# Designing a minibinder against GvpO

The target is GvpO, a gas vesicle protein from Bacillaceae, and the sequence used here may represent just one domain of it. The binding site combines helices, strands and loops, with aromatic side chains lying among charged ones.

Target sequence: MKTEEIISTTKDYFREYLAPVHRITAITSRGKNWEVGVEVIEEKEYMKRYGRDQLIGTYLVRLDEDLEVTSFERTSLRKRTSTSIHGEEEAE

The starting binder, a helical protein of 91 residues: QESFLELADRLIPLAGDVEDQVAIMRWARGASREAGDPAVQLLRRAADAILAGDPEEARRILERVEGLSDSPEDRAFRRALERIAERLRRQ

The predicted pose of the binder on its target:
Amino acid sequence: MKTEEIISTTKDYFREYLAPVHRITAITSRGKNWEVGVEVIEEKEYMKRYGRDQLIGTYLVRLDEDLEVTSFERTSLRKRTSTSIHGEEEAE
Amino acid sequence: QESFLELADRLIPLAGDVEDQVAIMRWARGASREAGDPAVQLLRRAADAILAGDPEEARRILERVEGLSDSPEDRAFRRALERIAERLRRQ
Repeated sequence: MKTEEIISTTKDYFREYLAPVHRITAITSRGKNWEVGVEVIEEKEYMKRYGRDQLIGTYLVRLDEDLEVTSFERTSLRKRTSTSIHGEEEAE
Repeated sequence: QESFLELADRLIPLAGDVEDQVAIMRWARGASREAGDPAVQLLRRAADAILAGDPEEARRILERVEGLSDSPEDRAFRRALERIAERLRRQ
């Protein structure tokens, strides 16, 4: 099934060359090619021993018609717990 | 001062193939732990020169790095920057 192959190939590529996939967010057909939305939990560079923030990187990954990864780019970077915590009112 | 991951985001669209994109991202993920390393700082300066549109400056800096690091990640990143700089010169 093509969707399962796309997910598997993308996860394997990230695990091998980048970082483990946290979540596949989208799969979009672009003519003969595919675009895959990927989230990765990025390791935070800032030194914190306790209560460290995790960052979520969102990637756009491109696969060709043979399901080979041909490019990727990170499209956003955000704090995993970044909500209205610093915006005053927190429901949790 | 731009983080190494932010630098990588600006460099990756300039790479000519996915292998160089990997080299850029892998370098950026490791570079924060080596930020005081002279080779890492020179590689960052070369990347900045590329982003400023000065591939000749980048090439000059990259020549200095060759003797400063045995790191496979630094070597792969250096080669990726060399290819980017060369393509910019031809345009």

All structures and binding effects described here come from computation, not experiment. Each variant is built on the current lead, the best design so far, and compared with it. Substitutions always refer to the binder.

## 1. What does arginine do at position 12?

I12R makes predicted binding weaker. In the starting design, I12 on helix 1 rests against the target's F72 and E73. The variant cannot be placed reliably on the target, so the arginine's contacts are unknown. A flexible, charged side chain is probably a poor partner for the F72 ring, even with a glutamate nearby.

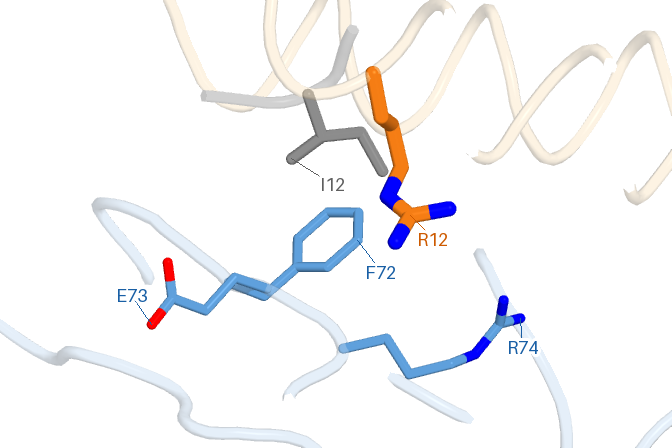
I12R beside the target's F72, E73 and R74, with the old side chain in gray, the new one in orange and target residues in blue. The close-ups each come from a single predicted structure, whose polar contacts are dashed; the discussion ignores those that don't recur across predictions.

## 2. How does methionine compare with arginine at position 29?

R29M scores below the current lead. R29, on helix 2, forms a salt bridge with the target's E42 and a hydrogen bond to its Y59. Methionine has much of arginine's length but neither its charge nor its hydrogen-bond donors, which may be why no dependable binding mode emerges.

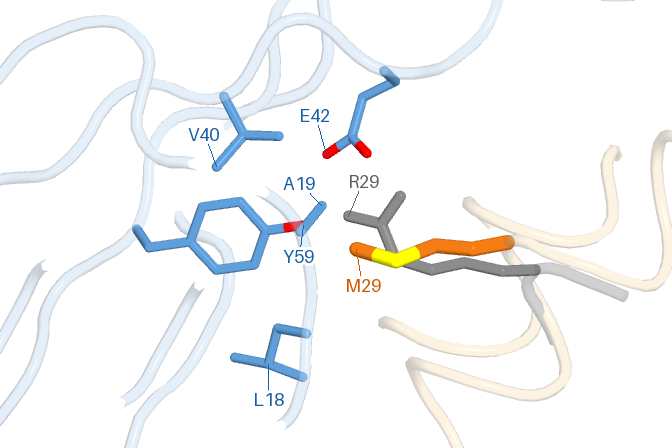
R29M with the target's L18, A19, V40, E42 and Y59.

## 3. What if position 9 grows while position 22 shrinks?

With D9E and V22A, predicted affinity is lower. D9 on helix 1 makes a salt bridge with the target's R74, while V22 on helix 2 nestles against the target's Y13, Y17 and F72. Glutamate keeps the charge but shifts it, and alanine offers the rings less surface. The variant's placement is uncertain, and either change could be responsible.

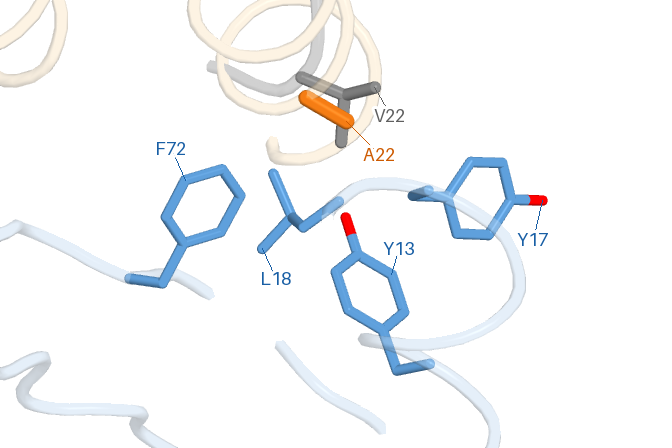
V22A with the target's Y13, Y17, L18 and F72.

## 4. What happens when two arginines on helix 2 are replaced?

R26I with R29H is predicted to be deleterious. R26 only grazes the target's E16 and Y17, whereas R29 bonds to its E42 and Y59. Histidine is shorter and mostly uncharged, so it plausibly cannot do the same. With no trustworthy model of the complex, however, the two effects cannot be separated.

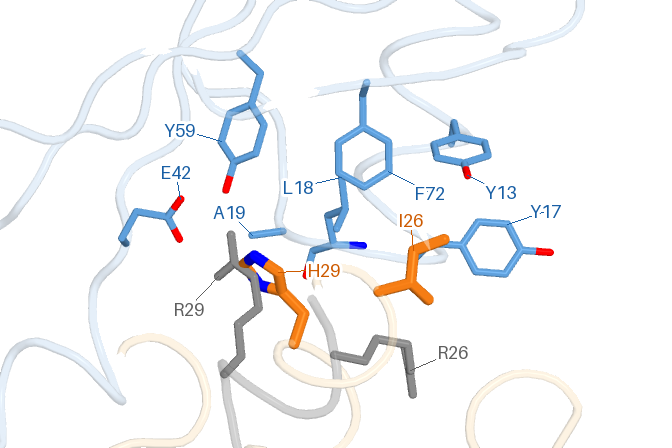
R29H and R26I with the target's Y13, Y17, L18, A19, E42, Y59 and F72.

## 5. How do nonpolar replacements fare at positions 12 and 29?

I12M plus R29L gives weaker predicted binding. Methionine puts a more flexible chain where isoleucine meets the target's F72 and E73, and leucine cannot reproduce R29's polar bonds to the target's E42 and Y59. No convincing arrangement is found. The result resembles that of R29M, though I12M may contribute.

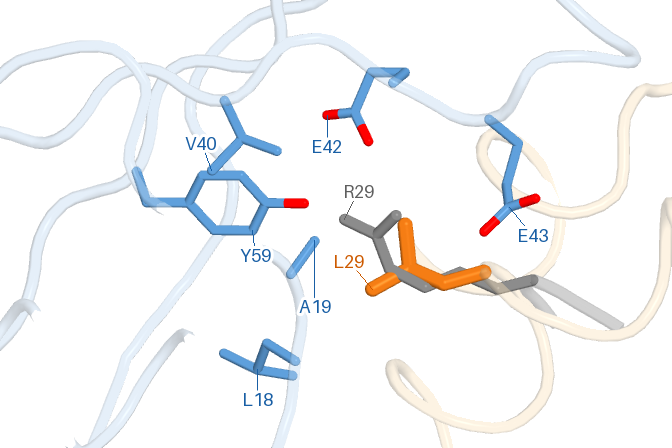
R29L with the target's L18, A19, V40, E42, E43 and Y59.

## 6. What is the effect of lysine at position 5?

L5K scores below the current lead, which is still the starting design. L5, early in helix 1, leans on the target's R74 and hydrogen-bonds to it through the backbone. Lysine would bring another positive charge close to that arginine. Repulsion is a reasonable guess, but the variant's position is too uncertain to show it.

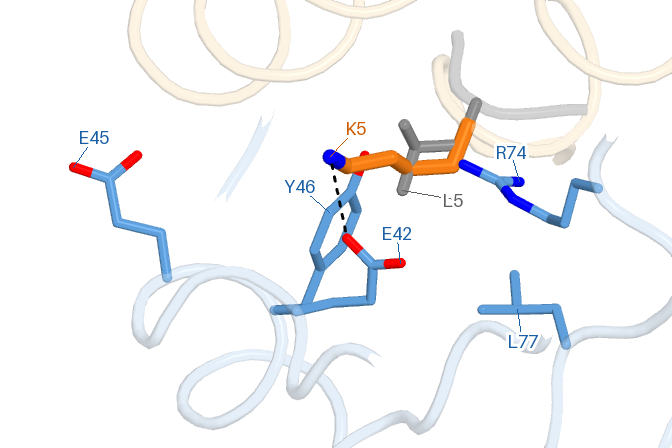
L5K with the target's E42, E45, Y46, R74 and L77.

## 7. What follows from changing positions 3 and 48?

S3N with D48R makes predicted binding stronger, and this variant becomes the current lead. Neither original residue has a lasting contact with the target. N3, in the N-terminal loop, now brushes the target's Y46, while the binder's R48 on helix 3 makes no persistent contact. So small a difference does little to explain the gain, and neither substitution can take sole credit.

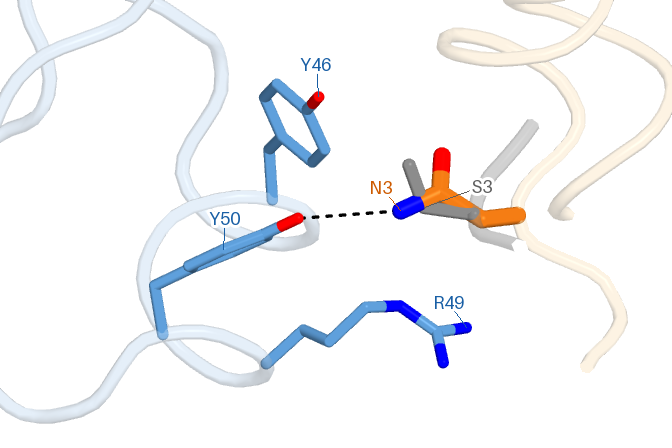
S3N with the target's Y46, R49 and Y50.

## 8. What if arginine is added at position 2 and removed at 29?

Together, E2R and R29L make predicted affinity much lower. E2, in the N-terminal loop, has no regular partner on the target, while R29 pairs with the target's E42. Leucine rules out that salt bridge, and the variant finds no reliable fit. The charge reversal at position 2 could matter as well.

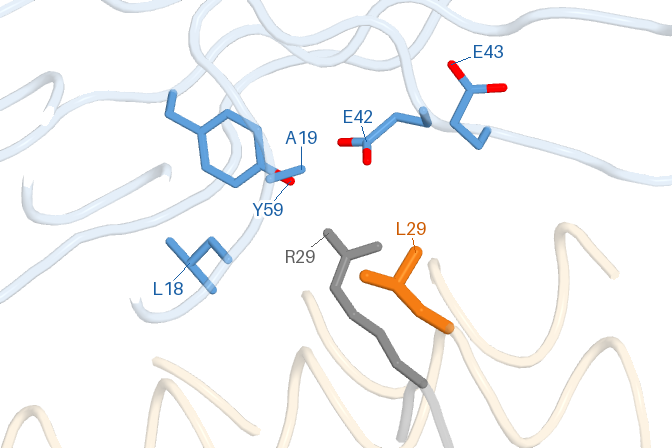
R29L with the target's L18, A19, E42, E43 and Y59.

## 9. What do proline at position 5 and leucine at 59 bring?

With L5P and R59L, the modelled interface improves greatly, and both are carried forward in the current lead. L5 in the preceding lead lies against the target's Y46. P5 fits against Y46, M47 and Y50, and its backbone hydrogen-bonds to the target's R74. On helix 2, R26 and R29 gain hydrogen bonds to the backbone of the target's Y17 and L18, respectively, and R29 also settles against Y46.

Proline is well tolerated in a helix's first turn, and its ring stacks readily on tyrosines. That makes it the likelier cause, since the binder's position 59, on helix 4, has no stable target contact before or after. Neither substitution is tested alone, though.

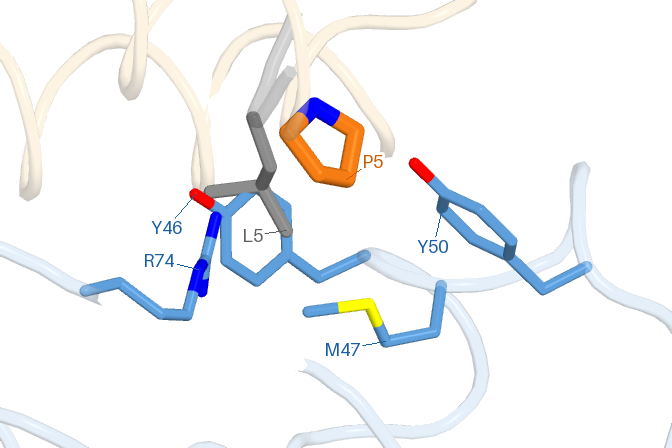
L5P with the target's Y46, M47, Y50 and R74.

## 10. How does arginine behave at position 4?

F4R is predicted to be strongly deleterious. F4 on helix 1 makes only glancing contact with the target's Y46, yet the variant has no well-defined placement. That contact hardly explains so large a loss. The phenylalanine may instead help position the start of the helix.

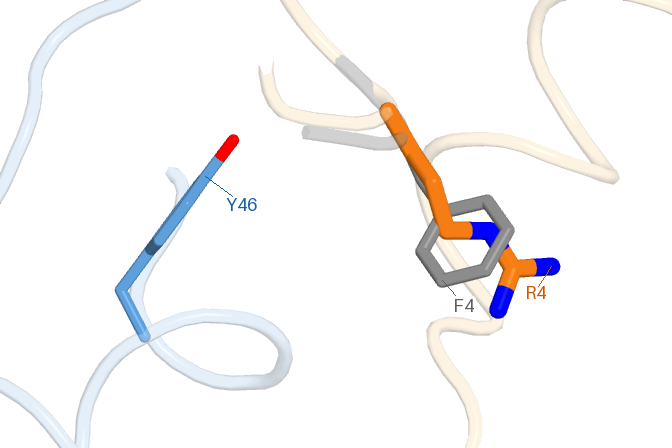
F4R with the target's Y46.

## 11. What happens when position 25 is trimmed to alanine?

M25A scores far below the current lead. From helix 2, M25 reaches the target's L18, Y46 and F72, whereas alanine touches only F72. R29 also loses its hold on the L18 backbone and on Y46. Methionine appears to fill a hydrophobic space between these target residues and to help seat the helix.

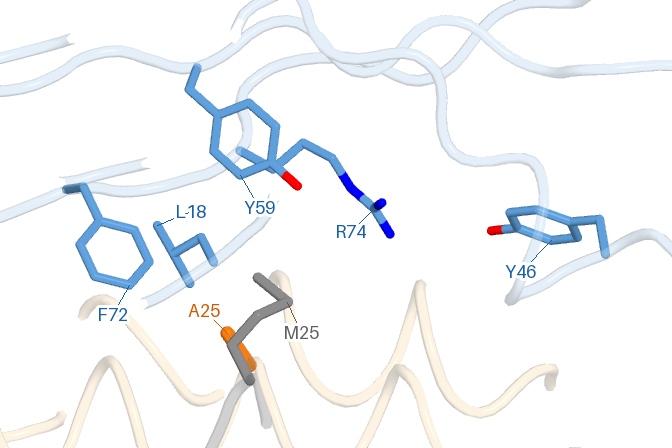
M25A with the target's L18, Y46, Y59, F72 and R74.

## 12. What if positions 3 and 5 return to their starting residues?

Predicted binding is much weaker with N3S and P5L. In the current lead, N3 hydrogen-bonds to the target's Y50, but serine only skims the target's E45. Leucine exchanges proline's contacts with the target's Y46, M47 and Y50 for a faint touch on R74, without the backbone hydrogen bond.

The losses spread to helix 2, where V22 leaves the target's F72, and R26 and R29 lose their bonds to the target backbone. Because the binder's R48 and L59 remain, this points to N3 and P5 as a pair, without dividing the credit between them.

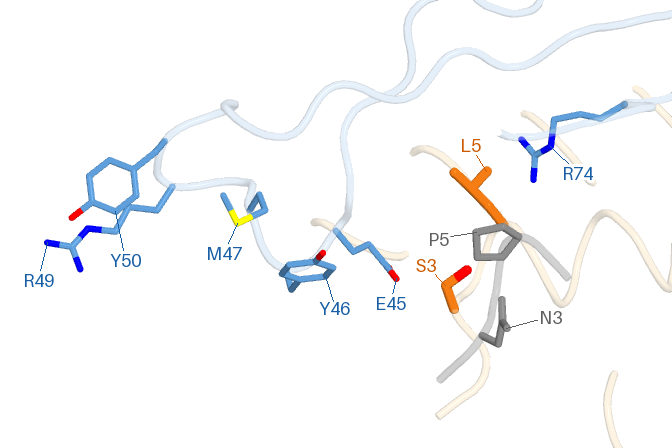
P5L and N3S with the target's E45, Y46, M47, R49, Y50 and R74.

## 13. How do aromatic side chains fare at positions 12 and 25?

Under I12F and M25W, the modelled interface deteriorates. F12 keeps the target's F72 but loses E73. W25 retains the target's L18 and F72, trades Y46 for A19, and hydrogen-bonds to the target's Y59. The binder's R33 gains a salt bridge with the target's E43, while R29 loses its bond to the L18 backbone. The bulky rings may disturb the fit more than their new contacts repay.

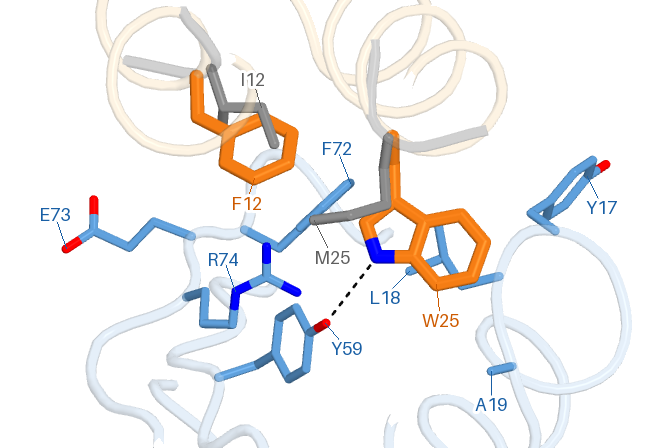
M25W and I12F with the target's Y17, L18, A19, Y59, F72, E73 and R74.

## 14. What comes of serine at position 3 with isoleucine at 18?

N3S with V18I makes predicted affinity far lower. Serine replaces the asparagine that bonds to the target's Y50. Isoleucine adds a carbon where V18, on helix 2, sits against the target's Y13, T70, S71 and F72. Crowding is possible, but the variant cannot be positioned with confidence, and N3S might account for the loss.

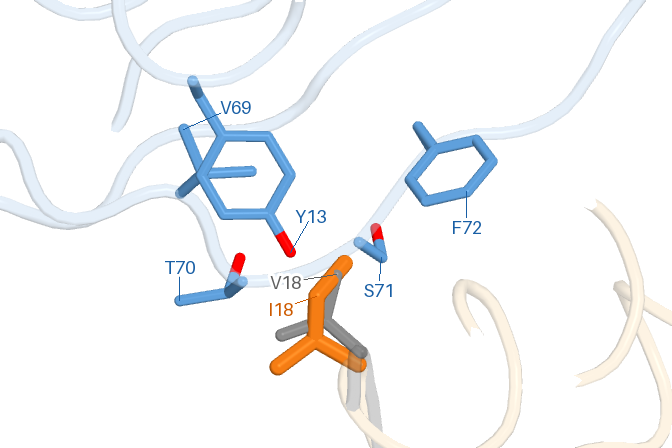
V18I with the target's Y13, V69, T70, S71 and F72.

## 15. What about hydroxyl-bearing residues at positions 18 and 28?

V18T and A28Y together score far below the current lead. Threonine resembles valine in shape but brings a polar group to the patch around the target's Y13 and F72. A28 on helix 2 lies against the target's Y46, where a tyrosine may not have room. No credible complex is obtained, so both explanations are tentative.

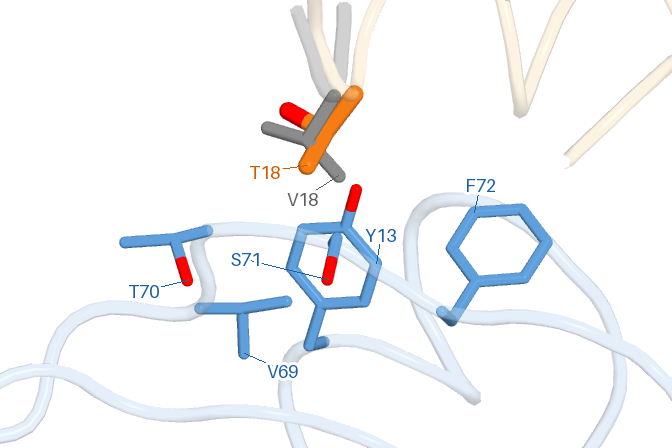
V18T with the target's Y13, V69, T70, S71 and F72.

## 16. What if positions 21 and 22 trade polarity?

Q21M with V22T is predicted to be roughly neutral, so the current lead stays. M21 still rests on the target's S71 and F72 but lacks glutamine's hydrogen bond to the F72 backbone. T22 keeps the target's Y17, gives up F72, and hydrogen-bonds to Y13. Elsewhere, R33 pairs with the target's E43 and I12 loses touch with E73. The gains and losses seem to cancel.

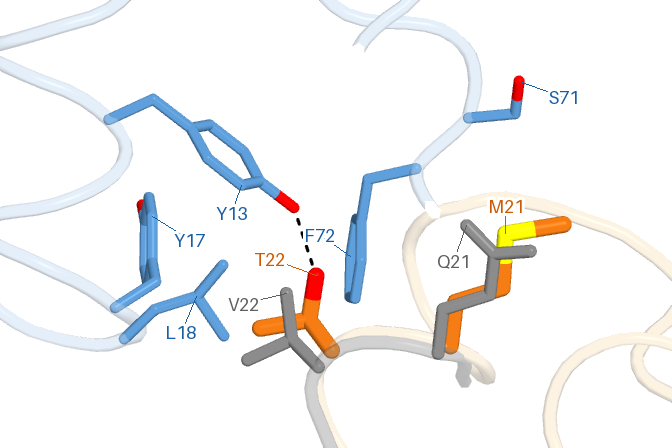
V22T and Q21M with the target's Y13, Y17, L18, S71 and F72.

## 17. How do valine at position 2 and proline at 29 perform?

The modelled interface deteriorates sharply with E2V and R29P. E2's light contact with the target's R49 disappears. P29 touches the target's E45 and Y46 but lacks arginine's salt bridge to E42 and hydrogen bond to the L18 backbone. Proline may also bend helix 2 at this interior position, although E2V could share the blame.

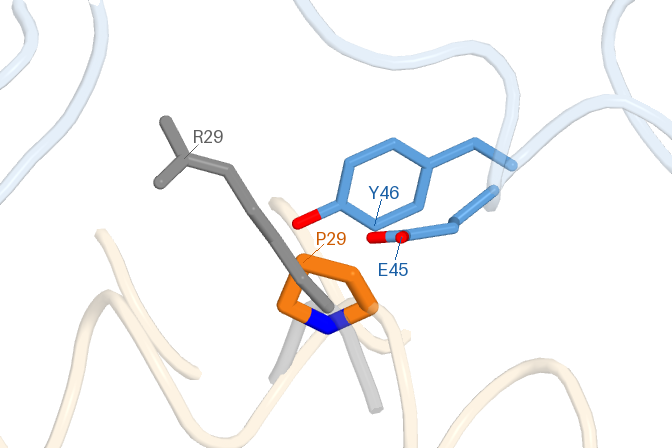
R29P with the target's E45 and Y46, the old binder being overlaid on the new pose.

## 18. What does an amide do in place of the acid at position 2?

E2Q alone makes predicted binding much weaker. The marginal contact with the target's R49 goes, and M25 picks up the target's Y59. These shifts explain little. All three replacements of E2 remove a negative charge, so attraction to the target's K48 and R49 may matter. This also cautions against blaming position 29 alone in variants 8 and 17.

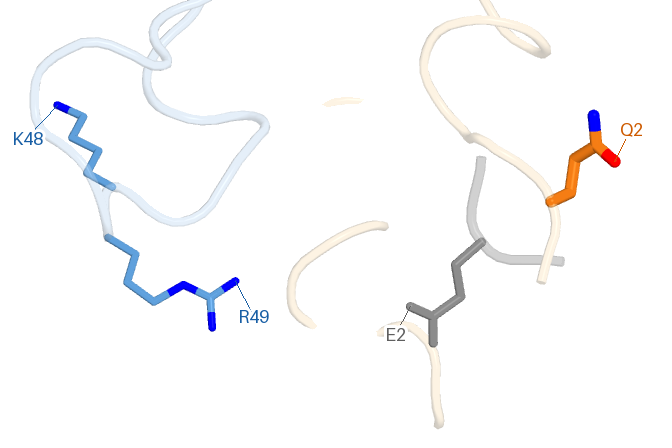
E2Q with the target's K48 and R49.

## 19. What does arginine do at the binder's position 71?

S71R is predicted to be beneficial and joins the current lead. Neither serine nor arginine at this loop position keeps contact with the target, so the contacts do not explain the gain. An indirect effect on the binder's shape or overall charge is possible.

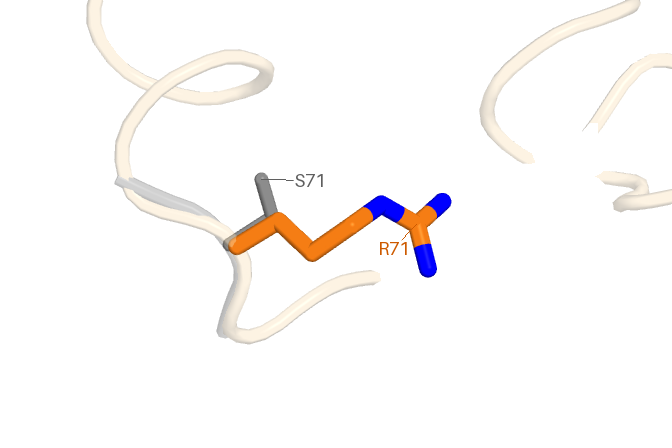
The binder's S71R, with no target residue near enough to be drawn.

## Which design comes out best?

Variant 19, carrying S3N, L5P, D48R, R59L and S71R, is the best overall. It scores far above the starting design, and its interface is predicted with confidence.

Final sequence: QENFPELADRLIPLAGDVEDQVAIMRWARGASREAGDPAVQLLRRAARAILAGDPEEALRILERVEGLSDRPEDRAFRRALERIAERLRRQ

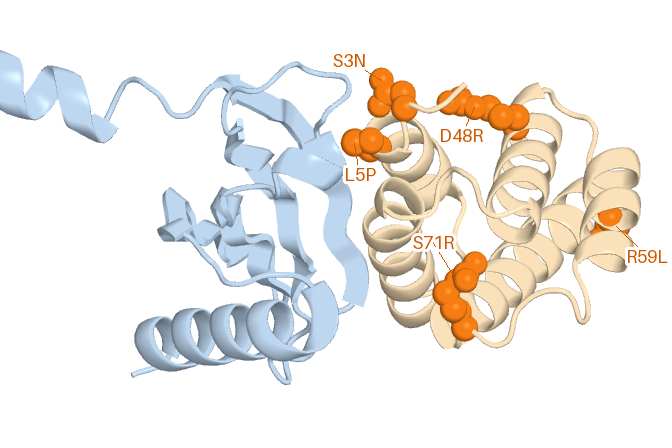
The whole final complex, with the target in pale blue, the binder in pale orange and side chains that differ from the start as orange spheres.

## What does GvpO want from a binder?

The predictions favor close nonpolar packing around the target's F72 and Y46. The binder's I12, V18 and V22 supply compact, branched side chains around F72, while the long, flexible M25 spans the target's L18, Y46 and F72, and the small A28 lies against Y46. At the N-terminus, they favor N3 beside the target's R49 and Y50, together with P5 against its Y46, M47 and Y50. E2 and F4 are worth keeping despite their sparse contacts.

Polar side chains complete the modelled interface. The binder's D9 pairs with the target's R74, and R33 with its E43. Q21, R26 and R29 hydrogen-bond to the target backbone at F72, Y17 and L18, respectively. R29's salt bridge to E42 is absent from the final model, but every variant replacing that arginine scores below its lead. Positions 21 and 22 tolerate a paired exchange of polarity.

The predictions argue against arginine at binder positions 4 and 12, lysine at 5, alanine at 25, and losing the acid at 2. Larger side chains at 12, 18, 25 and 28 also look unpromising, though that evidence comes only from paired substitutions.